# A minibinder for a Trichomonas vaginalis nucleoplasmin-like domain-containing protein

The target is a nucleoplasmin-like domain-containing protein from Trichomonas vaginalis.

Target sequence: MSVFRMSVQGGQTVPIEFKSFMMVTISKGILLRRPDPSKQVIITIKYTPLPNQTQPQTSETSDILATFEPGKDEVKIENMYYDTMNPKIVVPEGVEIKFEGNFVASESFIDEDEEENDESTETPEDEEDDEFQDEESEA

Starting binder sequence: SIRRELRRADLLIRMAREVLGMMDEMPAKHRVQAAQYYIMRMNEFVRKLRGNPGKVRELRGYIRMLRRILPEAEAEVAEEERAAAQ

Structure prediction before any mutation:
């Protein structure tokens, strides 16, 4: 289990960085600076929900990640995101914030994935390196 | 490369096994997310590894297991949401 920490300065939308197949739990938000001490600060997160039986295809949505009331600069969070959700934290201007949590599903995958270097086969991993295919749906 | 994809599939299977062992300790909402995630990802590897019937059979075994778990977890979430609304 690795510790998740992310510090964000305002006016940015910042993706959470993942290794393949990882998930993150976000457990705490700590507001380091607010532009107006008398106003609440709301932090949103954009992500693509996992498909389910009702919605087998999903698109990016926004959700409230944390709300900091005046005088309350620390909040508990209980959210989990997987790599395929591509979560991005949206931080208002003038705000500085730190998030804490954990990256994990299993301890066993860390050692073996990090130990293996690509031994490089004859064919590359089929990267999408294309010249110029304007109408092509490339990534 | 097919060799890299096999290693990634093996990693995914190990992660799914760990999560299956922890399912009873997770909140129902997180169990739904985990099942949805692994079903989706394992189906991707079933398609990528269709030339390896042994690995495909293994992946499909886990998918079946997760598909039995998912509706149970979804029912728990629905029950919790009804209780919270009242």
């Amino acid at each position: 289990m690795s510790v998740f920490r992310m510090s964000v300065q305002g006016g940015q939308t910042v993706p959470i960085e993942f290794k393949s197949f990882m998930m993150v739990t976000i457990s705490k938000g700590i507001l380091l600076r607010r532009p107006d001490p008398s106003k609440q600060v709301i932090i949103t997160i954009k992500y693509t929900p996992l498909p389910n039986q009702t919605q087998p295809q999903t698109s990016e949505t926004s959700d409230i990640l944390a709300t900091f009331e005046p005088g309350k600069d620390e909040v508990k969070i209980e959210n989990m995101y997987y790599d395929t959700m591509n979560p991005k934290i949206v931080v208002p201007e003038g705000v500085e914030i730190k998030f804490e949590g954990n990256f994990v599903a299993s301890e066993s995958f860390i050692d073996e994935d990090e130990e293996e270097n690509d031994e490089s086969t004859e064919t590359p991993e089929d990267e999408e390196d294309d010249e110029f295919q304007d109408e092509e749906s490339e990534a | 490369s097919i060799r890299r994809e096999l290693r990634r599939a093996d990693l995914l299977i190990r992660m799914a096994r760990e999560v299956l062992g922890m399912m009873d300790e997770m909140p129902a909402k997180h169990r739904v997310q985990a099942a949805q995630y692994y079903i989706m990802r394992m189906n991707e590897f079933v398609r990528k590894l269709r030339g390896n019937p042994g690995k495909v059979r293994e992946l499909r075994g886990y998918i079946r297991m997760l598909r039995r778990i998912l509706p149970e977890a979804e029912a728990e979430v629905a029950e919790e949401e009804r209780a919270a609304a009242q």

All structures and binding outcomes here are computed predictions, not measurements.

## Step 1

Mutating the binder's Val19 to Tyr and Tyr38 to Arg gives a predicted loss. Position 19, in helix 1, has no stable contact either way, and Arg38, in helix 2, only grazes target Tyr82. The binder shifts and its Gln33 loses a hydrogen bond to the backbone of target Met80, which may explain the cost.

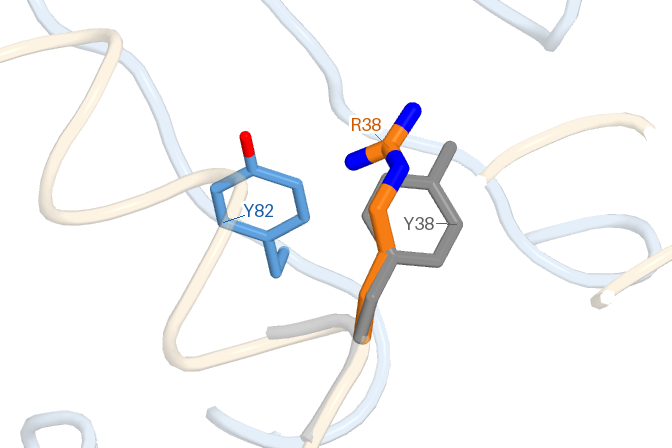
Tyr38 to Arg near Tyr82, with the old binder overlaid on the new pose, the old side chain gray, the new one orange and target residues blue. Here and below, any dashes link polar atoms that lie close in one sampled model; the description keeps to bonds found in a majority of the models.

## Step 2

With Arg4 to Ser and Arg41 to Gln, computed binding goes down. Arg4 only brushed target Asp118, but Arg41, in helix 2, lay against target Phe21 and Thr84 and formed a salt bridge with Asp83. Neutral glutamine keeps only Phe21 and the binder moves, so the lost charge pair is a likely cause.

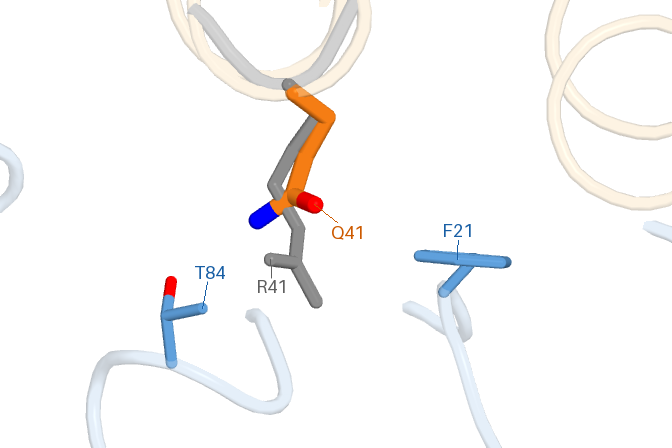
Arg41 to Gln beside target Phe21 and Thr84, with the old binder overlaid on the new pose.

## Step 3

Ala34 to Pro with Phe45 to Gln brings a large predicted loss. Glutamine gives up the ring's packing against target Phe21. Proline skims target Tyr82 as alanine did, but may distort helix 2: the nearby His30 and Gln33 lose their packing and hydrogen bond, respectively, with target Met80.

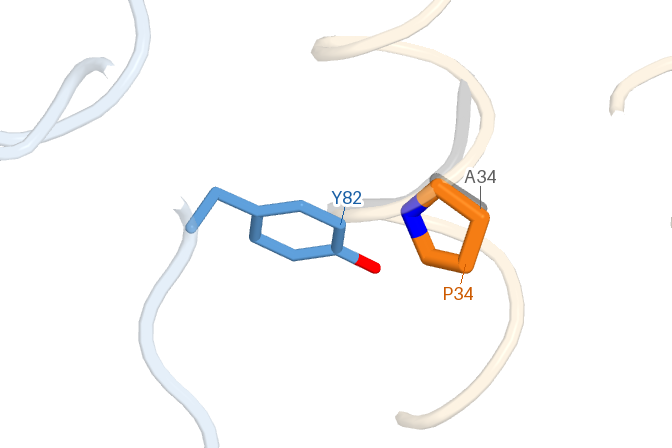
Ala34 to Pro near target Tyr82, with the old binder overlaid on the new pose.

## Step 4

The variant with Arg3 to Asn and Tyr37 to Val is predicted to bind far worse, and no reliable pose emerges. Arg3 had no lasting contact. Tyr37, in helix 2, rested against target Leu50, Tyr82 and Asp83 and hydrogen-bonded to Asp83. Valine is short and has no hydroxyl, making this mutation the likelier culprit.

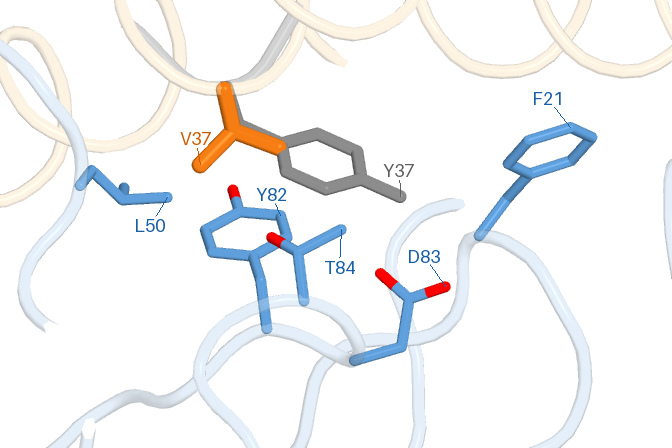
Tyr37 to Val, laid onto the earlier pose, among target Leu50, Tyr82 and Asp83.

## Step 5

After Arg41 to Tyr and Phe45 to His, predicted affinity decreases sharply. Tyr41 still meets target Thr84 but cannot form the Asp83 salt bridge, and both positions let go of target Phe21. Although binder Tyr37 now reaches that ring, it apparently cannot make up for the missing charge and hydrophobic cover.

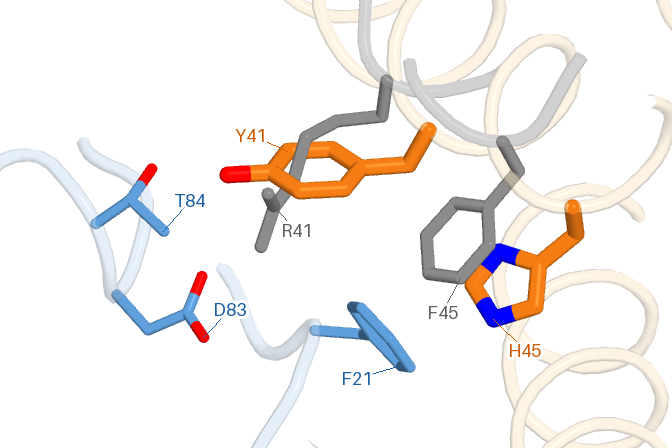
Arg41 to Tyr and Phe45 to His near target Phe21, Asp83 and Thr84.

## Step 6

Arg14 to Phe and Tyr37 to Glu send computed binding far down, leaving the placement uncertain. Arg14 had only a glancing contact with target Ser108. Glutamate at 37 would remove the ring and put a negative charge beside target Asp83, probably a poor match.

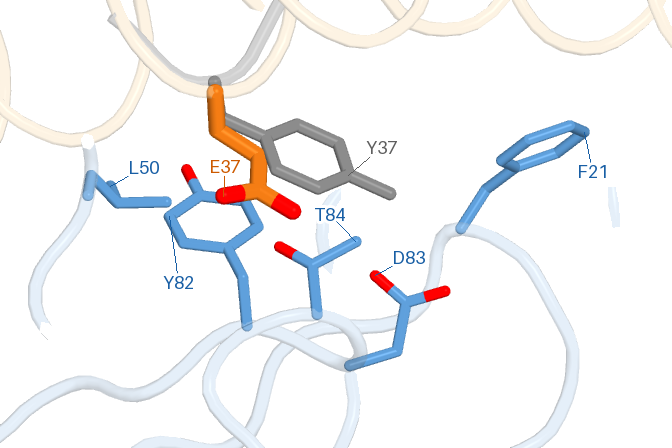
Tyr37 to Glu, laid onto the earlier pose, among target Leu50, Tyr82 and Asp83.

## Step 7

Tyr37 to Met with Glu74 to Pro is another large predicted loss, again without a dependable pose. Glu74 made no stable contact, though proline could disrupt helix 3. Methionine is hydrophobic but offers neither ring nor hydroxyl. Tyr37 never changes alone, yet the similar results with valine, glutamate and methionine suggest that both features matter.

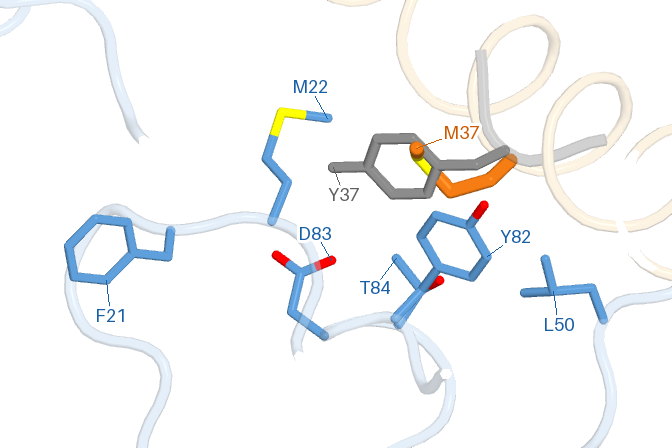
Tyr37 to Met near target Leu50, Tyr82 and Asp83.

## Step 8

With Met15 to Gln and Gln33 to Glu, the design is predicted to bind much worse. Met15, in helix 1, lay against target Phe21 and Phe109. Glutamine instead hydrogen-bonds to the target backbone at Ser20 and Met22, while binder Arg8, Leu11 and Leu12 all leave Phe21. Glu33 also loses the bond to the target's Met80 backbone. The new polar contacts seem a poor trade.

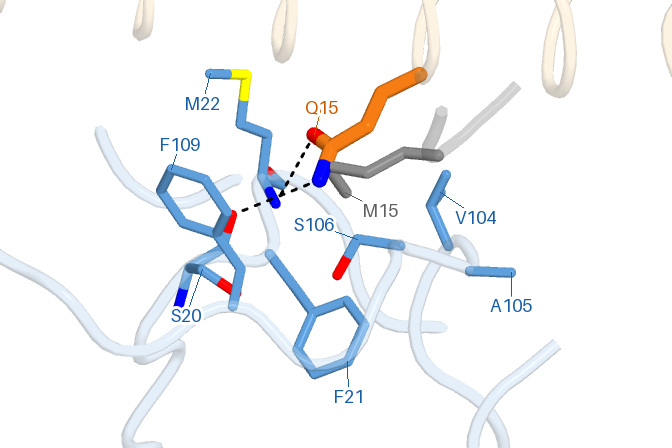
Met15 to Gln among target Ser20, Phe21, Met22 and Val104.

## Step 9

Met15 to Phe and Met65 to His give a predicted gain, and both enter the working design. Phe15 keeps target Phe21 and exchanges Phe109 for Val104 and Ala105, plausibly because a broad ring suits this nonpolar patch. Binder Glu18 now meets target Val104, and Lys29 forms a salt bridge with target Glu78. Position 65, in helix 3, has no stable contact before or after, though an indirect contribution is possible.

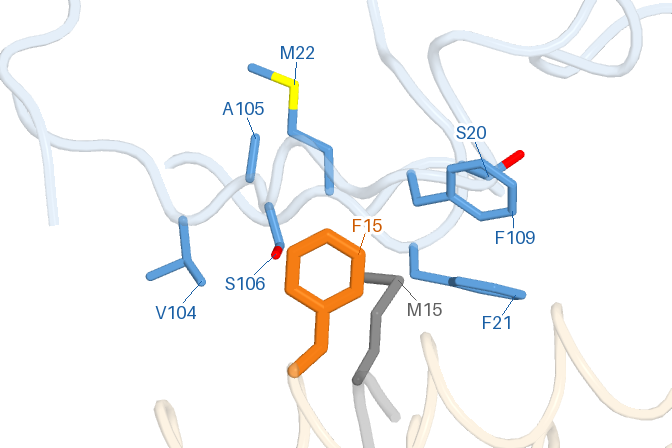
Met15 to Phe among target Phe21, Val104, Ala105 and Phe109.

## Step 10

Predicted affinity decreases steeply with Arg8 to Lys and Ala34 to Leu. Lysine preserves the helix 1 contact with target Phe21. Leucine turns alanine's light touch into packing on target Met23, Met80 and Tyr82, but the binder moves and its Pro27 and Lys29 no longer pack against target Glu78. The extra bulk may force a less favorable fit.

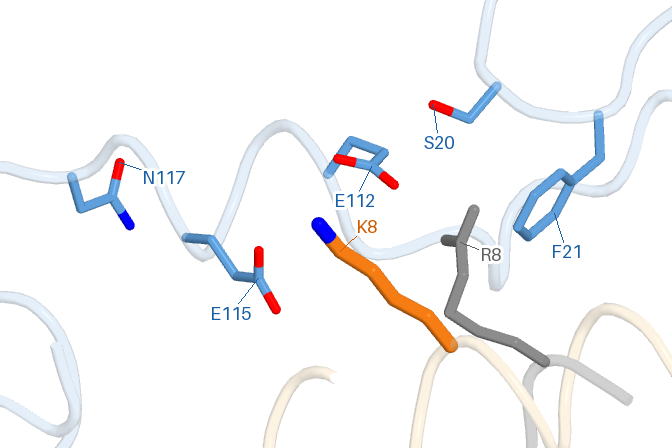
Arg8 to Lys near target Ser20 and Phe21.

## Step 11

Computed binding goes down with Gln36 to Arg and Glu58 to Arg. Arg36, in helix 2, presses on target Leu50 and Asn52, which glutamine only brushed, and Arg58, in helix 3, reaches target Gln133. However, the pose moves and binder Gln33 loses its bond to the target's Met80 backbone, perhaps outweighing the additions.

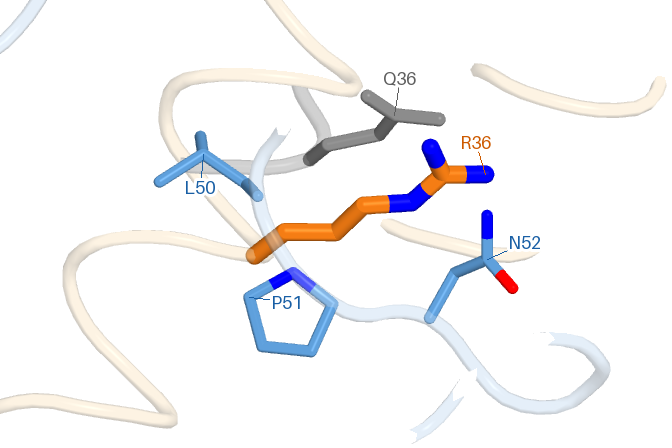
Gln36 to Arg beside target Leu50, Pro51 and Asn52.

## Step 12

Arg8 to Met with Glu58 to Arg produces a predicted loss. Methionine retains target Phe21, and Arg58 gains a salt bridge with Asp129 in the target's acidic tail. The binder shifts, but these contacts do not explain the decline.

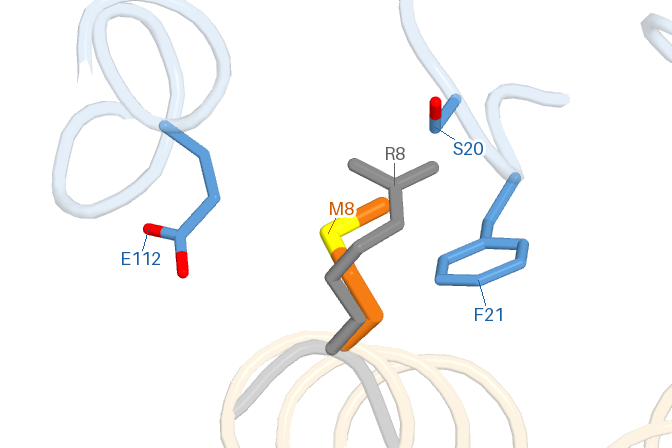
Arg8 to Met beside target Phe21, with the old binder overlaid on the new pose.

## Step 13

The combination of Arg8 to Met and Val19 to Ile is predicted to bind worse. Met8 again covers target Phe21, and Ile19, like valine, only skims the surface near target Val104. In the shifted pose, binder Glu18 leaves Val104 and Lys29 loses its salt bridge with target Glu78, which could account for the loss.

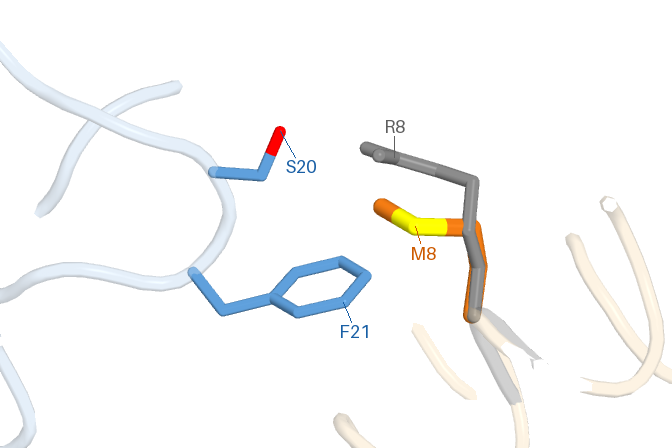
Arg8 to Met near target Ser20 and Phe21, with the old binder overlaid on the new pose.

## Step 14

With Phe45 to Tyr and Glu58 to Arg, predicted affinity decreases. Tyrosine keeps target Phe21, while Arg58 pairs with target Asp130 and lies against Gln133. The binder shifts, and its Arg17 and His65 also reach the tail. Such an acidic stretch is probably flexible, so contacts there may be worth little.

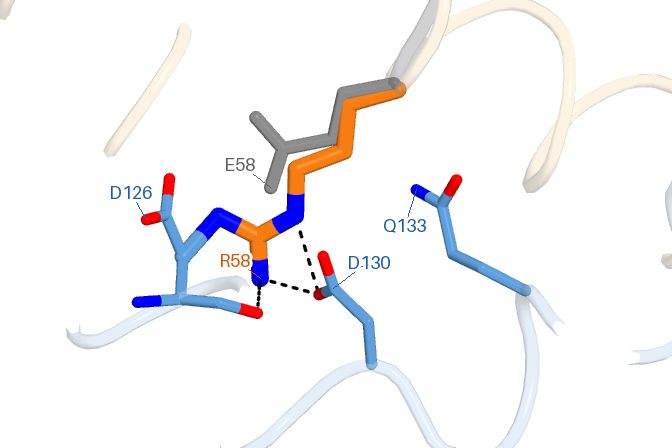
Glu58 to Arg near target Asp130 and Gln133, with the old binder overlaid on the new pose.

## Step 15

Arg8 to Met and Ala34 to Gly cause a large predicted loss. Met8 stays on target Phe21, but binder Leu11 slips off it and Pro27 leaves target Glu78. Glycine retains only a faint contact with target Tyr82 and may loosen helix 2. Proline, leucine and glycine at 34 all accompany large losses, suggesting a need for a small, helix-favoring residue.

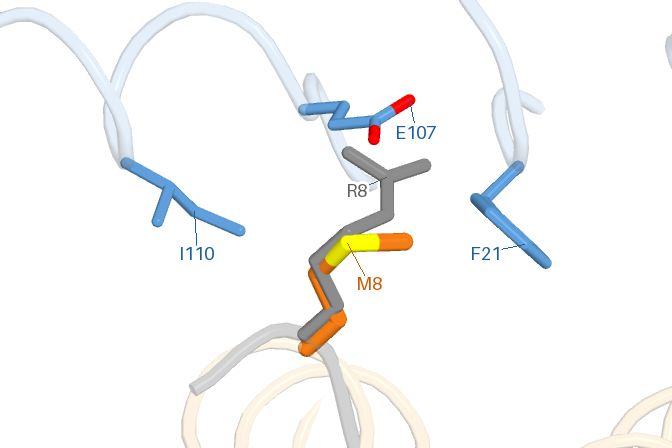
Arg8 to Met near target Phe21, with the old binder overlaid on the new pose.

## Step 16

Computed binding goes up with Glu18 to Ile and Glu25 to Ser, and the working design takes both helix 1 mutations. The contacts do not show why: Ile18 touches target Val104 more lightly than glutamate did, and position 25 has no stable partner either way. Removing two negative charges may ease repulsion from this acidic target.

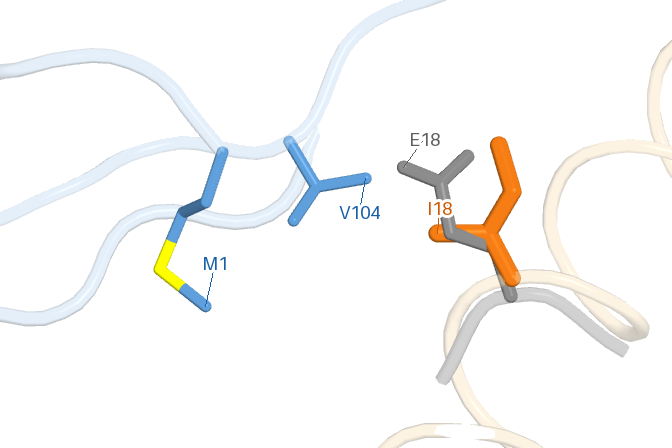
Glu18 to Ile near target Met1 and Val104.

## Step 17

Arg47 to Asn and Lys48 to Tyr leave predicted affinity about the same, so the working design stays as it is. Neither helix 2 position makes a lasting target contact before or after, which fits the lack of change.

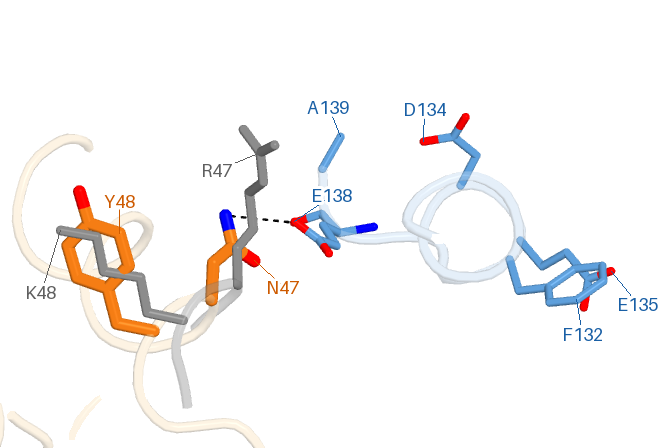
Arg47 to Asn and Lys48 to Tyr, shown with target Phe132, Asp134 and Glu135.

## Step 18

Gln36 to Arg and Glu58 to Arg, now on the updated working design, again give a predicted loss. Arg36 adds target Asn52 to the Leu50 contact, while Arg58 finds no stable partner. As in step 11, the binder shifts and its Gln33 loses the bond to target Met80, a possible shared cause.

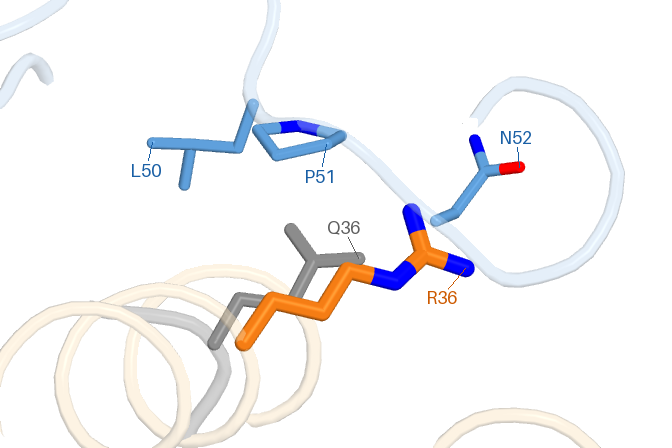
Gln36 to Arg beside target Leu50, Pro51 and Asn52.

## Step 19

With Leu11 to Glu and Gln36 to Arg, the design is predicted to bind worse. Glu11, in helix 1, keeps target Phe21 and adds Phe109, but a carboxylate probably suits these rings less well than leucine does. Arg36 again meets target Leu50 and Asn52 in a shifted pose, so either mutation could be responsible.

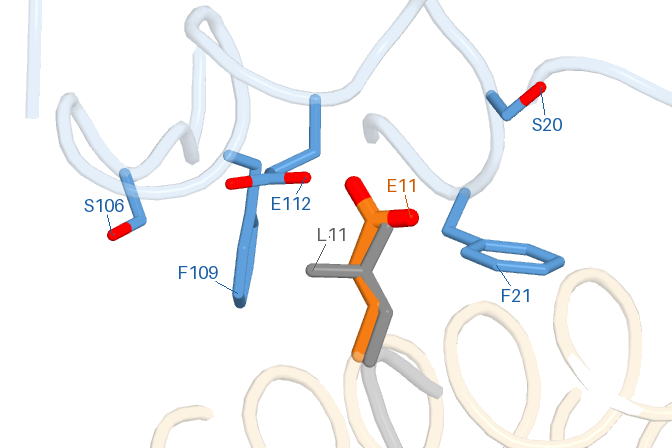
Leu11 to Glu beside target Phe21 and Phe109.

## The final design

The best design is the one from step 16, carrying Met15 to Phe, Glu18 to Ile, Glu25 to Ser and Met65 to His. It is predicted to bind far better than the starting binder, with a confidently modelled interface.

Final binder sequence: SIRRELRRADLLIRFARIVLGMMDSMPAKHRVQAAQYYIMRMNEFVRKLRGNPGKVRELRGYIRHLRRILPEAEAEVAEEERAAAQ

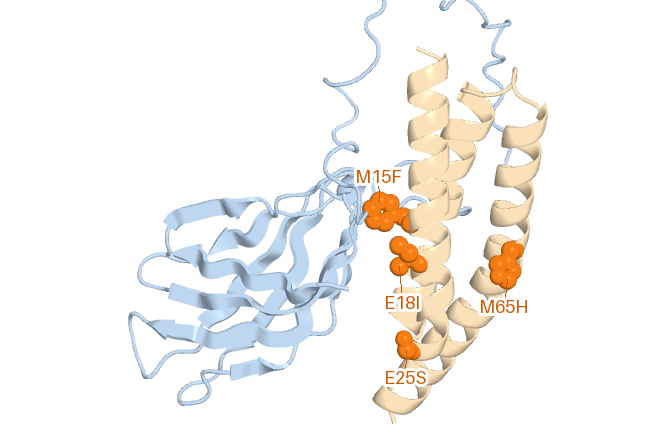
The whole final complex, with the target pale blue, the binder pale orange and the side chains that differ from the start as orange spheres.

## What this target wants

Since mutations came in pairs, preferences at single positions are inferences. The predictions favor a largely hydrophobic cradle around target Phe21, formed by binder Leu11, Leu12, Phe15 and Phe45 together with the long side chains of Arg8 and Arg41. An aromatic ring at 15 also reaches target Val104, Ala105 and Ser106.

On helix 2, they favor tyrosine at 37 for packing and a hydrogen bond to target Asp83, and arginine at 41 for a salt bridge to the same residue. Binder Met40 covers target Pro51 and Thr84. Lys29 and His30 hold target Glu78, and Gln33 bonds to the target's Met80 backbone. Alanine is favored at 34, glutamine at 36, and uncharged residues at 18 and 25.

The predictions argue against polar replacements around target Phe21, proline, glycine or extra bulk at binder position 34, and arginine at 36 or 58. Added contacts, including those with the acidic tail, tend not to improve computed binding when the binder shifts to make them.